# Tuning a minibinder against an HPt domain

The target is an HPt domain-containing protein from Robertkochia.

Target sequence: MNTTDKTQRVNILKLFEYCLNDRENLKELLELLNERVEEFLASARMYLKAKDRFSIARVSHRLRNSLLMIEARGLLDFLDVIEHECQQLDSIVFLEKLLEDFEAEYRLVQADIQQQMKRLYA

Starting binder: MRRTIKVPDPDIGVDLYLAALYGYAKLLKVEEDGDTTIYYYETPSGVEFVVYVYVNDEDETVIIVEGDDDPEVEDFYEALASNINDFVLNN

This is the structural model for those sequences.
């Protein structure tokens, strides 16, 4: 798979270049990003149960800035919609579905990242 | 030298952007001083420098790279500024 394959969900190669093509640094950075997404999911679900839409918007915004480094367009799009929906009066049902869909996309992104990392170690 | 990056966003996750620069300098330690996070670095040639990160009263993230005038410190700053500009400021 080349770096411009349009079926890719993320682009790690520009970030790899910023890491001076150091595979171990890239791996550690991607692990940190994974931790941030897991923290987001846990926090957003806790805030959803509390019906705290403003906190959901805040954590969504922060995660968005972290995900820019891997150009995860699908995840970024979900976060933009989640942040927008947090401004709506009756959005709880939509937010729950949006978080479920975000998580499903995230699992596909994780798989794509693992495939791309395997190629860098090959 | 003293170089400043201001981002009109208080929540940019600077730690991740700094972690991407691991190949440019070794992180020696991190300290908190009030609302400021202080990162201590050493270049491959052993030149020590400091990065200050805080959010100002205008809800902007301020990042300051401070140290001796040294090409490796300049390289670190330029890489950090480029990364933030490419991913945060232009999105």

All structures and outcomes here are computed predictions, untested by experiment.

## N83->E + N91->D

Binder N83, in helix 2, rests against target Y18, and the terminal N91 against target L68. What's the likely effect of making both acidic?

Likely a large loss in binding. No reliable bound arrangement emerges. Charge may be unwelcome beside these largely nonpolar residues, though neither mutation can be singled out. The starting design remains the reference, the best so far.

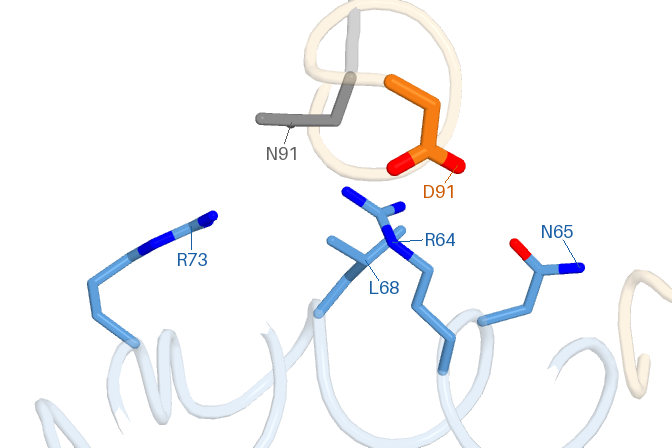
N91->D overlaid on the starting pose near target N65, L68 and R73, with the old side chain gray, the new one orange and target residues blue. The close-ups each come from a single predicted structure, whose polar contacts are dashed; the text goes by what most predictions agree on, which may be fewer bonds.

## Y17->R

In helix 1, Y17 hydrogen-bonds to the backbone of target N65 and touches M69. Is arginine a gain or a loss?

Seemingly a gain, and it becomes the reference. Arginine keeps both contacts, while binder S82 and N83 add backbone hydrogen bonds to target Y18. The benefit may come from that adjustment elsewhere.

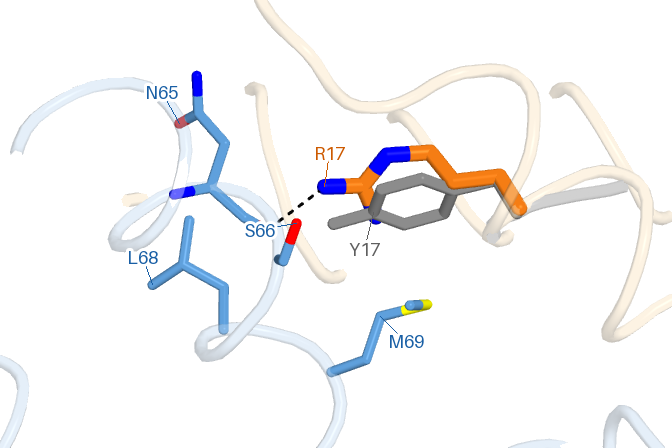
Y17->R beside target N65 and M69.

## G13->D + Y22->K

Loop residue G13 has no consistent contact, and Y22 in helix 1 lies against target N25. Would this pair make a stronger or weaker binder?

Stronger, by prediction, and both carry forward. D13 meets target R36 and R62, forming a salt bridge with R36 as binder D15 loses its own. K22 pairs with target E28. Complementary charges plausibly help, though the credit cannot be divided.

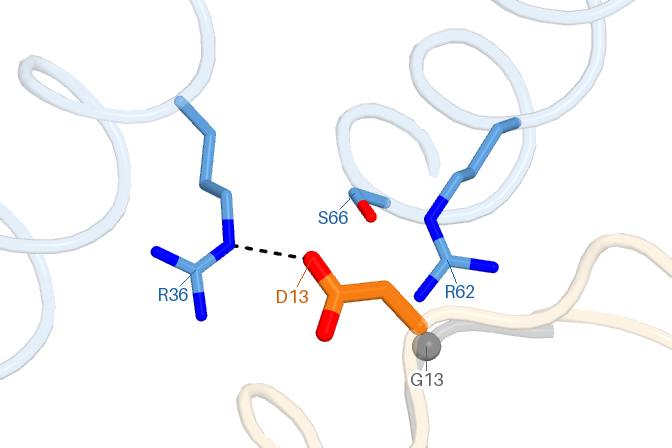
G13->D near target R36 and R62.

## N91->A

The binder's N91 touches target L68. How would affinity compare with alanine there?

Predicted affinity is roughly unchanged, so the reference stays. Alanine still reaches L68, suggesting that the amide adds little.

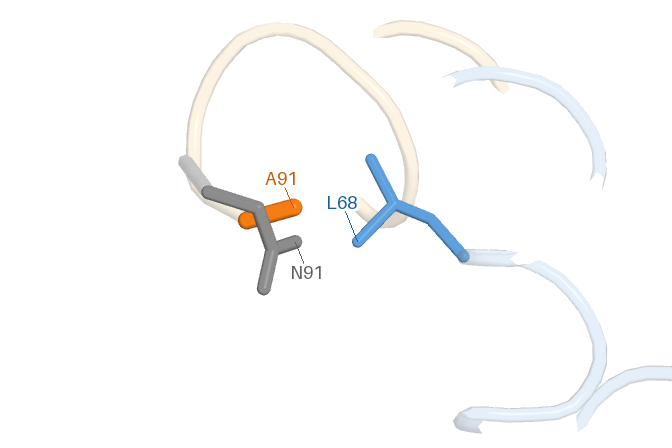
N91->A beside target L68.

## N83->M + N91->A

N83 contacts target Y18, partly through a backbone hydrogen bond, and N91 touches target L68. Is the interaction likely to be reinforced by this pair?

Yes, likely reinforced, giving a new reference. Those contacts persist, binder F87 reaches target L15, and binder D13 hydrogen-bonds to target S66. Since N91->A alone made little difference, methionine probably drives the gain, its flexible nonpolar chain suiting the tyrosine ring.

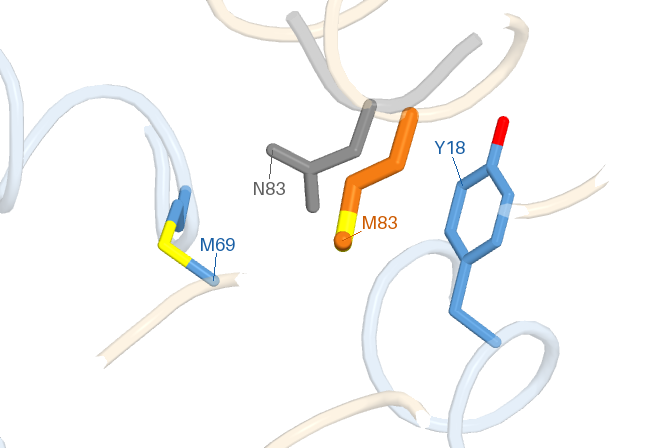
N83->M near target Y18 and M69.

## D9->Y + F87->Y

Loop residue D9 hydrogen-bonds to target H61 and N65. In helix 2, F87 nestles among target K14, L15, Y18, L68 and M69. Is binding gained or reduced with two tyrosines?

Neither, in the model, and the reference stands. Y9 touches H61 without the hydrogen bonds, while Y87 gains one to L15's backbone but packs less widely. These shifts may cancel.

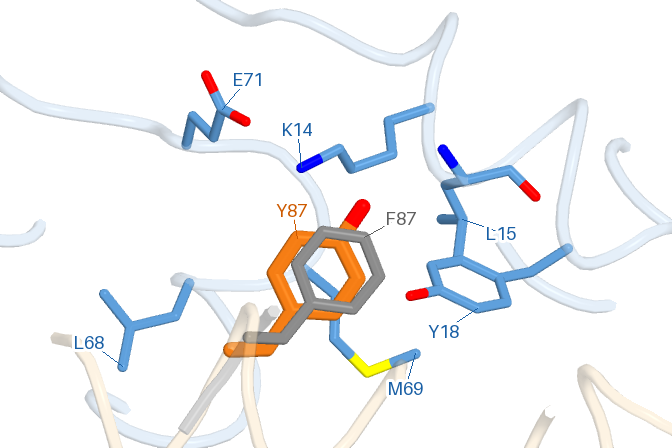
F87->Y among target L15, Y18, L68 and M69.

## S82->M

S82 in helix 2 lies against target Y18, making both side-chain and backbone hydrogen bonds. What's the likely effect of methionine?

Likely no real change, so serine stays. The packing and backbone bond survive, suggesting that the hydroxyl is dispensable.

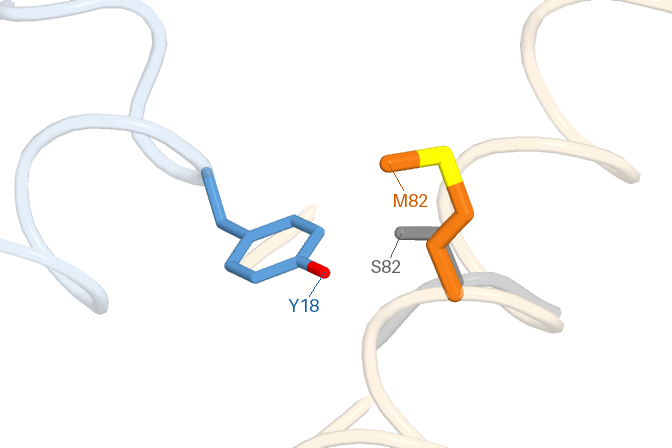
S82->M beside target Y18.

## K22->N + A91->W

K22 touches target N25 and pairs with E28, while A91 meets target L68. Is this variant a gain or a loss?

Seemingly a wash, and it is set aside. N22 loses the salt bridge and only grazes N25, while tryptophan spreads across target L68, R73 and L76. The changes may offset each other, or both may matter little.

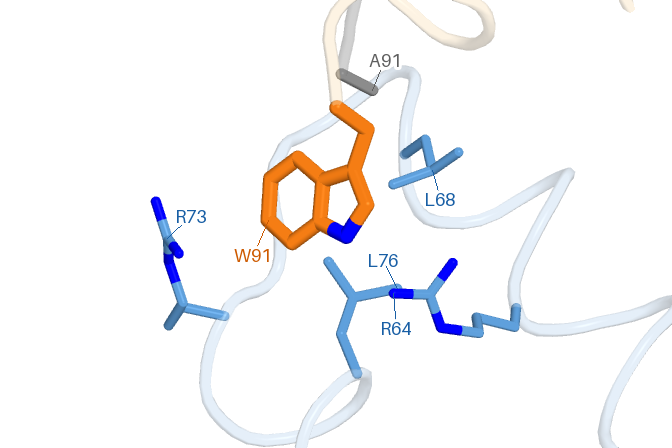
A91->W near target L68, R73 and L76.

## R17->Y

Binder R17 hydrogen-bonds to target N65's backbone and rests on M69. Would restoring tyrosine make a stronger or weaker binder?

Stronger, the model predicts, and this becomes the reference. Both contacts remain, and binder L16 gains target L33 while a few contacts elsewhere disappear. The contacts don't explain the reversal, but four other positions have changed since arginine won, so the preference probably depends on context.

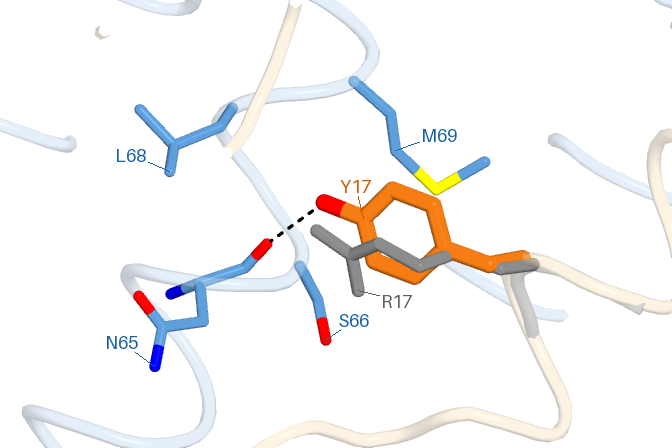
R17->Y beside target N65 and M69.

## D15->W + G23->K

In helix 1, D15 only brushes target R36, and G23 skims target L20 and N25. How would affinity compare with these larger side chains?

Expected affinity is comparable, and the reference holds. W15 reaches target L32 and K23 meets target L20 and D22, but binder M83 loses its backbone bond to target Y18. Extra contact at these margins apparently brings no net benefit.

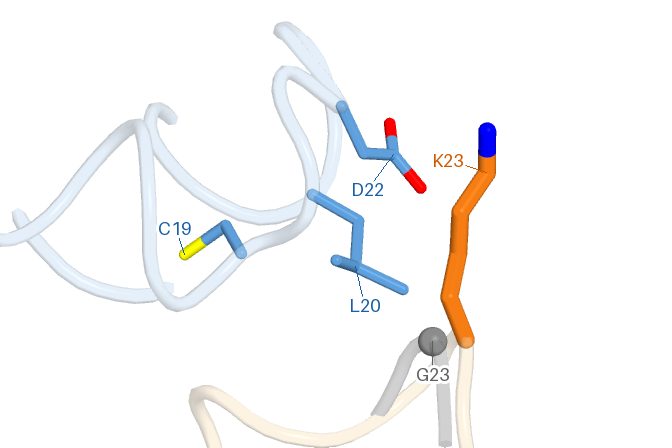
G23->K near target L20 and D22.

## D13->P + G23->Y

D13 forms a salt bridge with target R36, while G23 hardly reaches target L20 and N25. Is this pair likely to reinforce the interaction?

No, it is likely undermined, and both are dropped. P13 sits against target N65 and S66, and Y23 against target D22 and N25. Binder D15 takes over R36, while binder L16 loses target L33. Removing the loop's charge or restricting its backbone may be costly, though tyrosine could contribute.

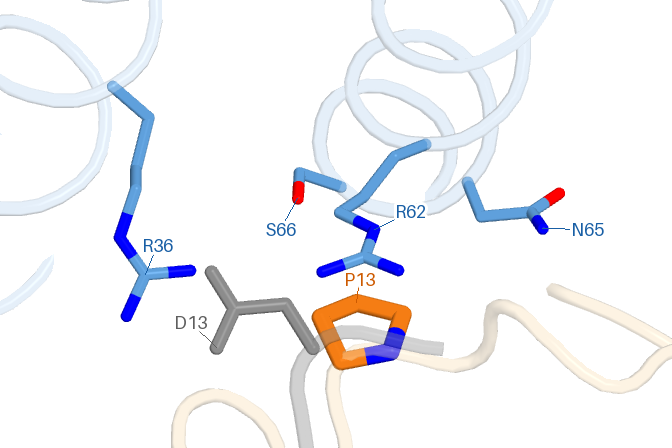
D13->P near target R36, N65 and S66.

## I12->R + K22->R

Loop residue I12 leans on target N65, and K22 contacts target N25 and E28. Is binding gained or reduced with two arginines?

Greatly reduced, by prediction, so neither is kept. R22 retains the E28 salt bridge, and R12 hydrogen-bonds to target R62 and N65. However, binder D11 and Y17 lose their hydrogen bonds to N65. A long, positive side chain beside the target's arginines may unsettle the loop.

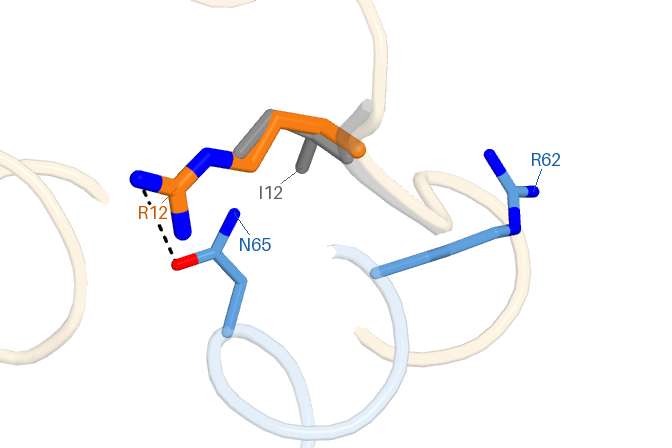
I12->R beside target R62 and N65.

## A20->Q

Binder A20, in helix 1, makes a backbone hydrogen bond with target N25. What's the likely effect of glutamine?

Likely a loss in binding, so alanine stays. Glutamine presses against target L15 and L29, the N25 bond disappears, and binder F87 loses target L68. A larger polar side chain probably fits poorly among these leucines.

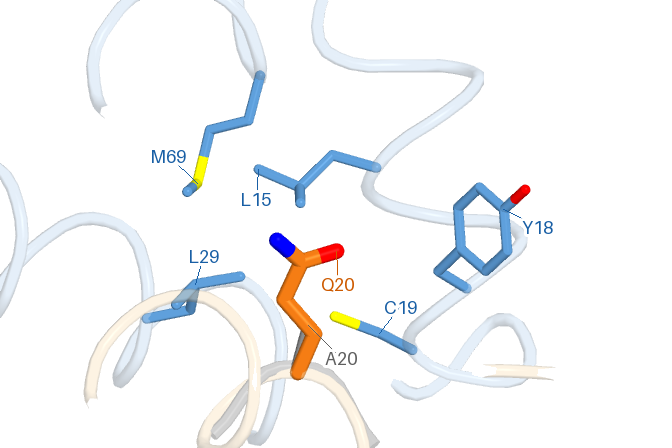
A20->Q near target L15 and L29.

## M83->F + V88->I

In helix 2, M83 sits against target Y18 and V88 scarcely reaches target L68. Are bulkier replacements a gain or a loss?

Seemingly neither, and the reference is unchanged. F83 covers target L15, Y18 and M69, but binder F87 gives up L15, and I88 remains peripheral. The two rings may simply redistribute the packing.

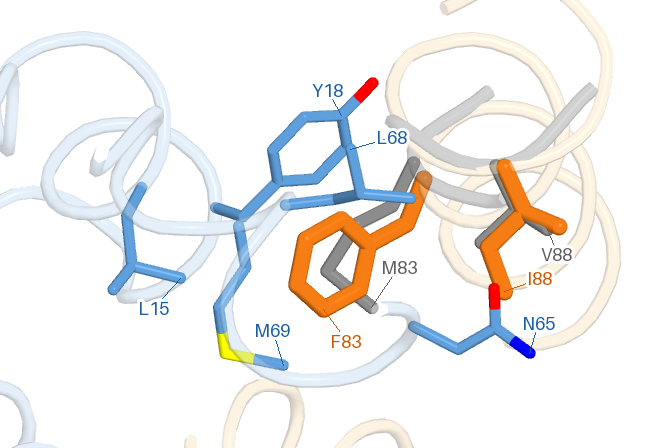
M83->F + V88->I near target L15, Y18, L68 and M69.

## I12->L + D86->N

I12 touches target N65, and D86 in helix 2 hydrogen-bonds to target Y18. Would these replacements make a stronger or weaker binder?

Neither, the prediction suggests, so they are not adopted. L12 trades N65 for a backbone hydrogen bond with target R62, and N86 barely meets Y18. Neither original contact appears essential.

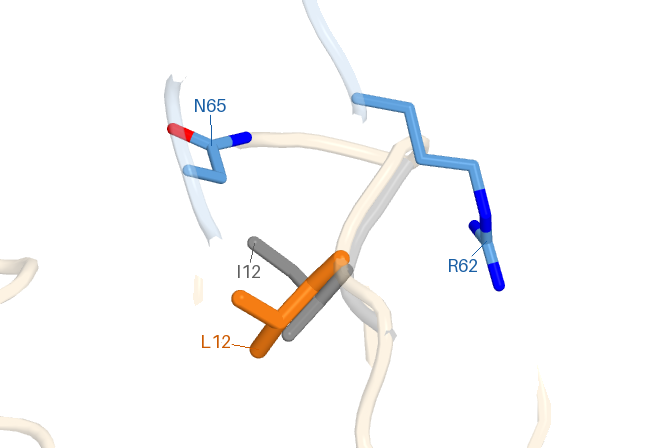
I12->L near target R62 and N65.

## D9->P + L16->D

D9 hydrogen-bonds to target H61 and N65, while L16 in helix 1 fits against target L32, L33 and R36. How would this variant's affinity compare?

Predicted affinity is lower, and the reference remains. P9 makes no lasting contact, and binder D11 loses target R62 and N65. D16 bonds to target R36 and S66 but loses L32. Polar bonds may poorly replace leucine's packing, although proline could also disturb the loop.

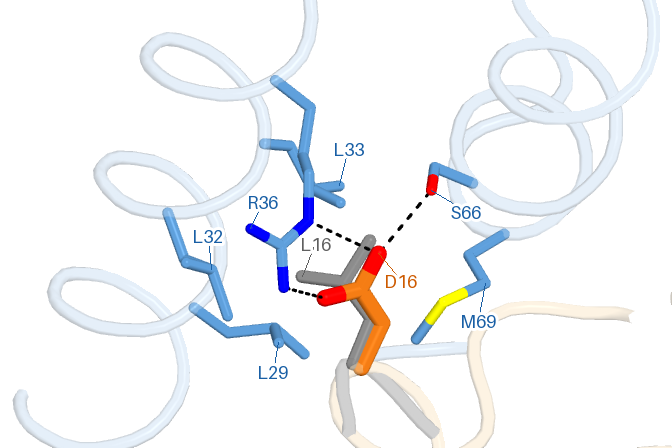
L16->D among target L32, L33, R36 and S66.

## D13->L + Y24->R

D13 pairs with target R36, and Y24 in helix 1 rests on target L20. Is the interaction likely to be reinforced by these mutations?

No, likely undermined, so both are discarded. Binder L13 touches target R62, while R24 keeps L20 and bonds to target Y18's backbone. As with proline at 13, binder D15 takes over R36 and binder L16 loses target L33. The repetition points toward losing D13 as a cause, without isolating it.

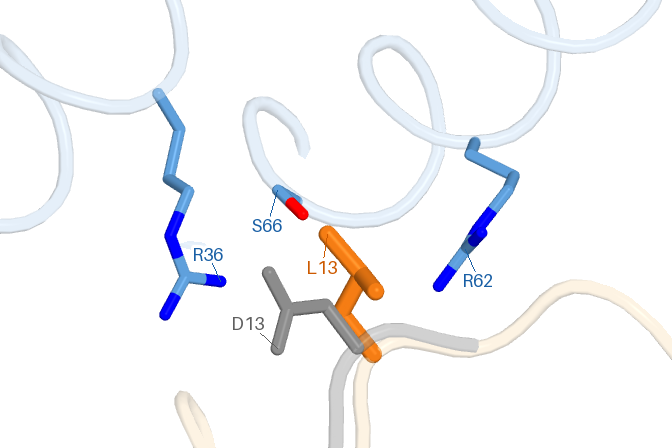
D13->L near target R36 and R62.

## K22->R + S82->A

K22 contacts target N25 and E28, and S82 hydrogen-bonds to target Y18. Is binding gained or reduced?

Neither, as modelled, and the reference stays. R22 preserves lysine's contacts, and A82 keeps the packing and backbone bond. Since R22 is tolerated here, I12->R is the likelier cause of the earlier double-arginine loss.

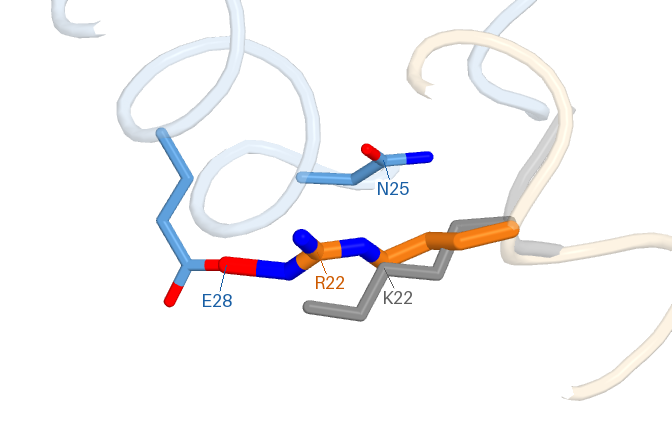
K22->R beside target N25 and E28.

## The resulting design

The best design comes from the R17->Y trial and differs from the start by G13->D + Y22->K + N83->M + N91->A. Its predicted binding is far better, with a confidently modelled interface.

Final binder: MRRTIKVPDPDIDVDLYLAALKGYAKLLKVEEDGDTTIYYYETPSGVEFVVYVYVNDEDETVIIVEGDDDPEVEDFYEALASMINDFVLNA

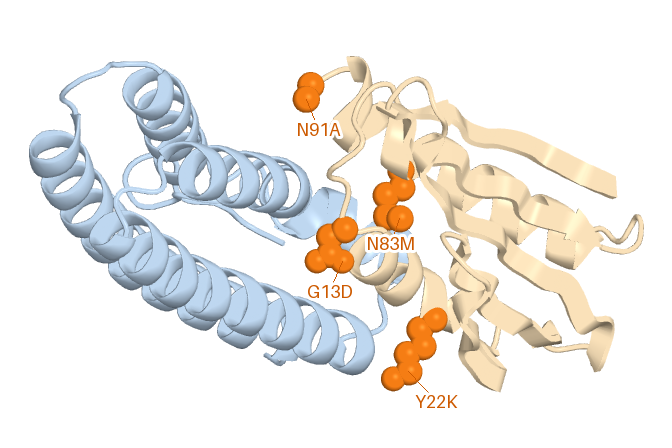
The final complex, with the target pale blue, the binder pale orange and side chains that differ from the start as orange spheres.

## What this target wants

The predictions favor an acidic binder loop facing the target's arginines, with D11 pairing with target R58 and D13 with target R36. They also favor preserving the hydrogen bonds from binder D11 and Y17 to target N65.

Nonpolar packing carries much of the remaining modelled interface. Binder L16 meets target L32 and L33, and an aromatic ring at 87 sits among target Y18, L68 and M69. Methionine or phenylalanine suits 83, while small alanine suits 20. Lysine or arginine at 22 can pair with target E28, though that bridge seems optional. Positions 82 and 91 tolerate varied neutral side chains, and the choice at 17 depends on context.

The predictions disfavor glutamine at 20 and, less certainly because these mutations came in pairs, arginine at 12, aspartate at 16, removing the acid at 13, and acids at both 83 and 91.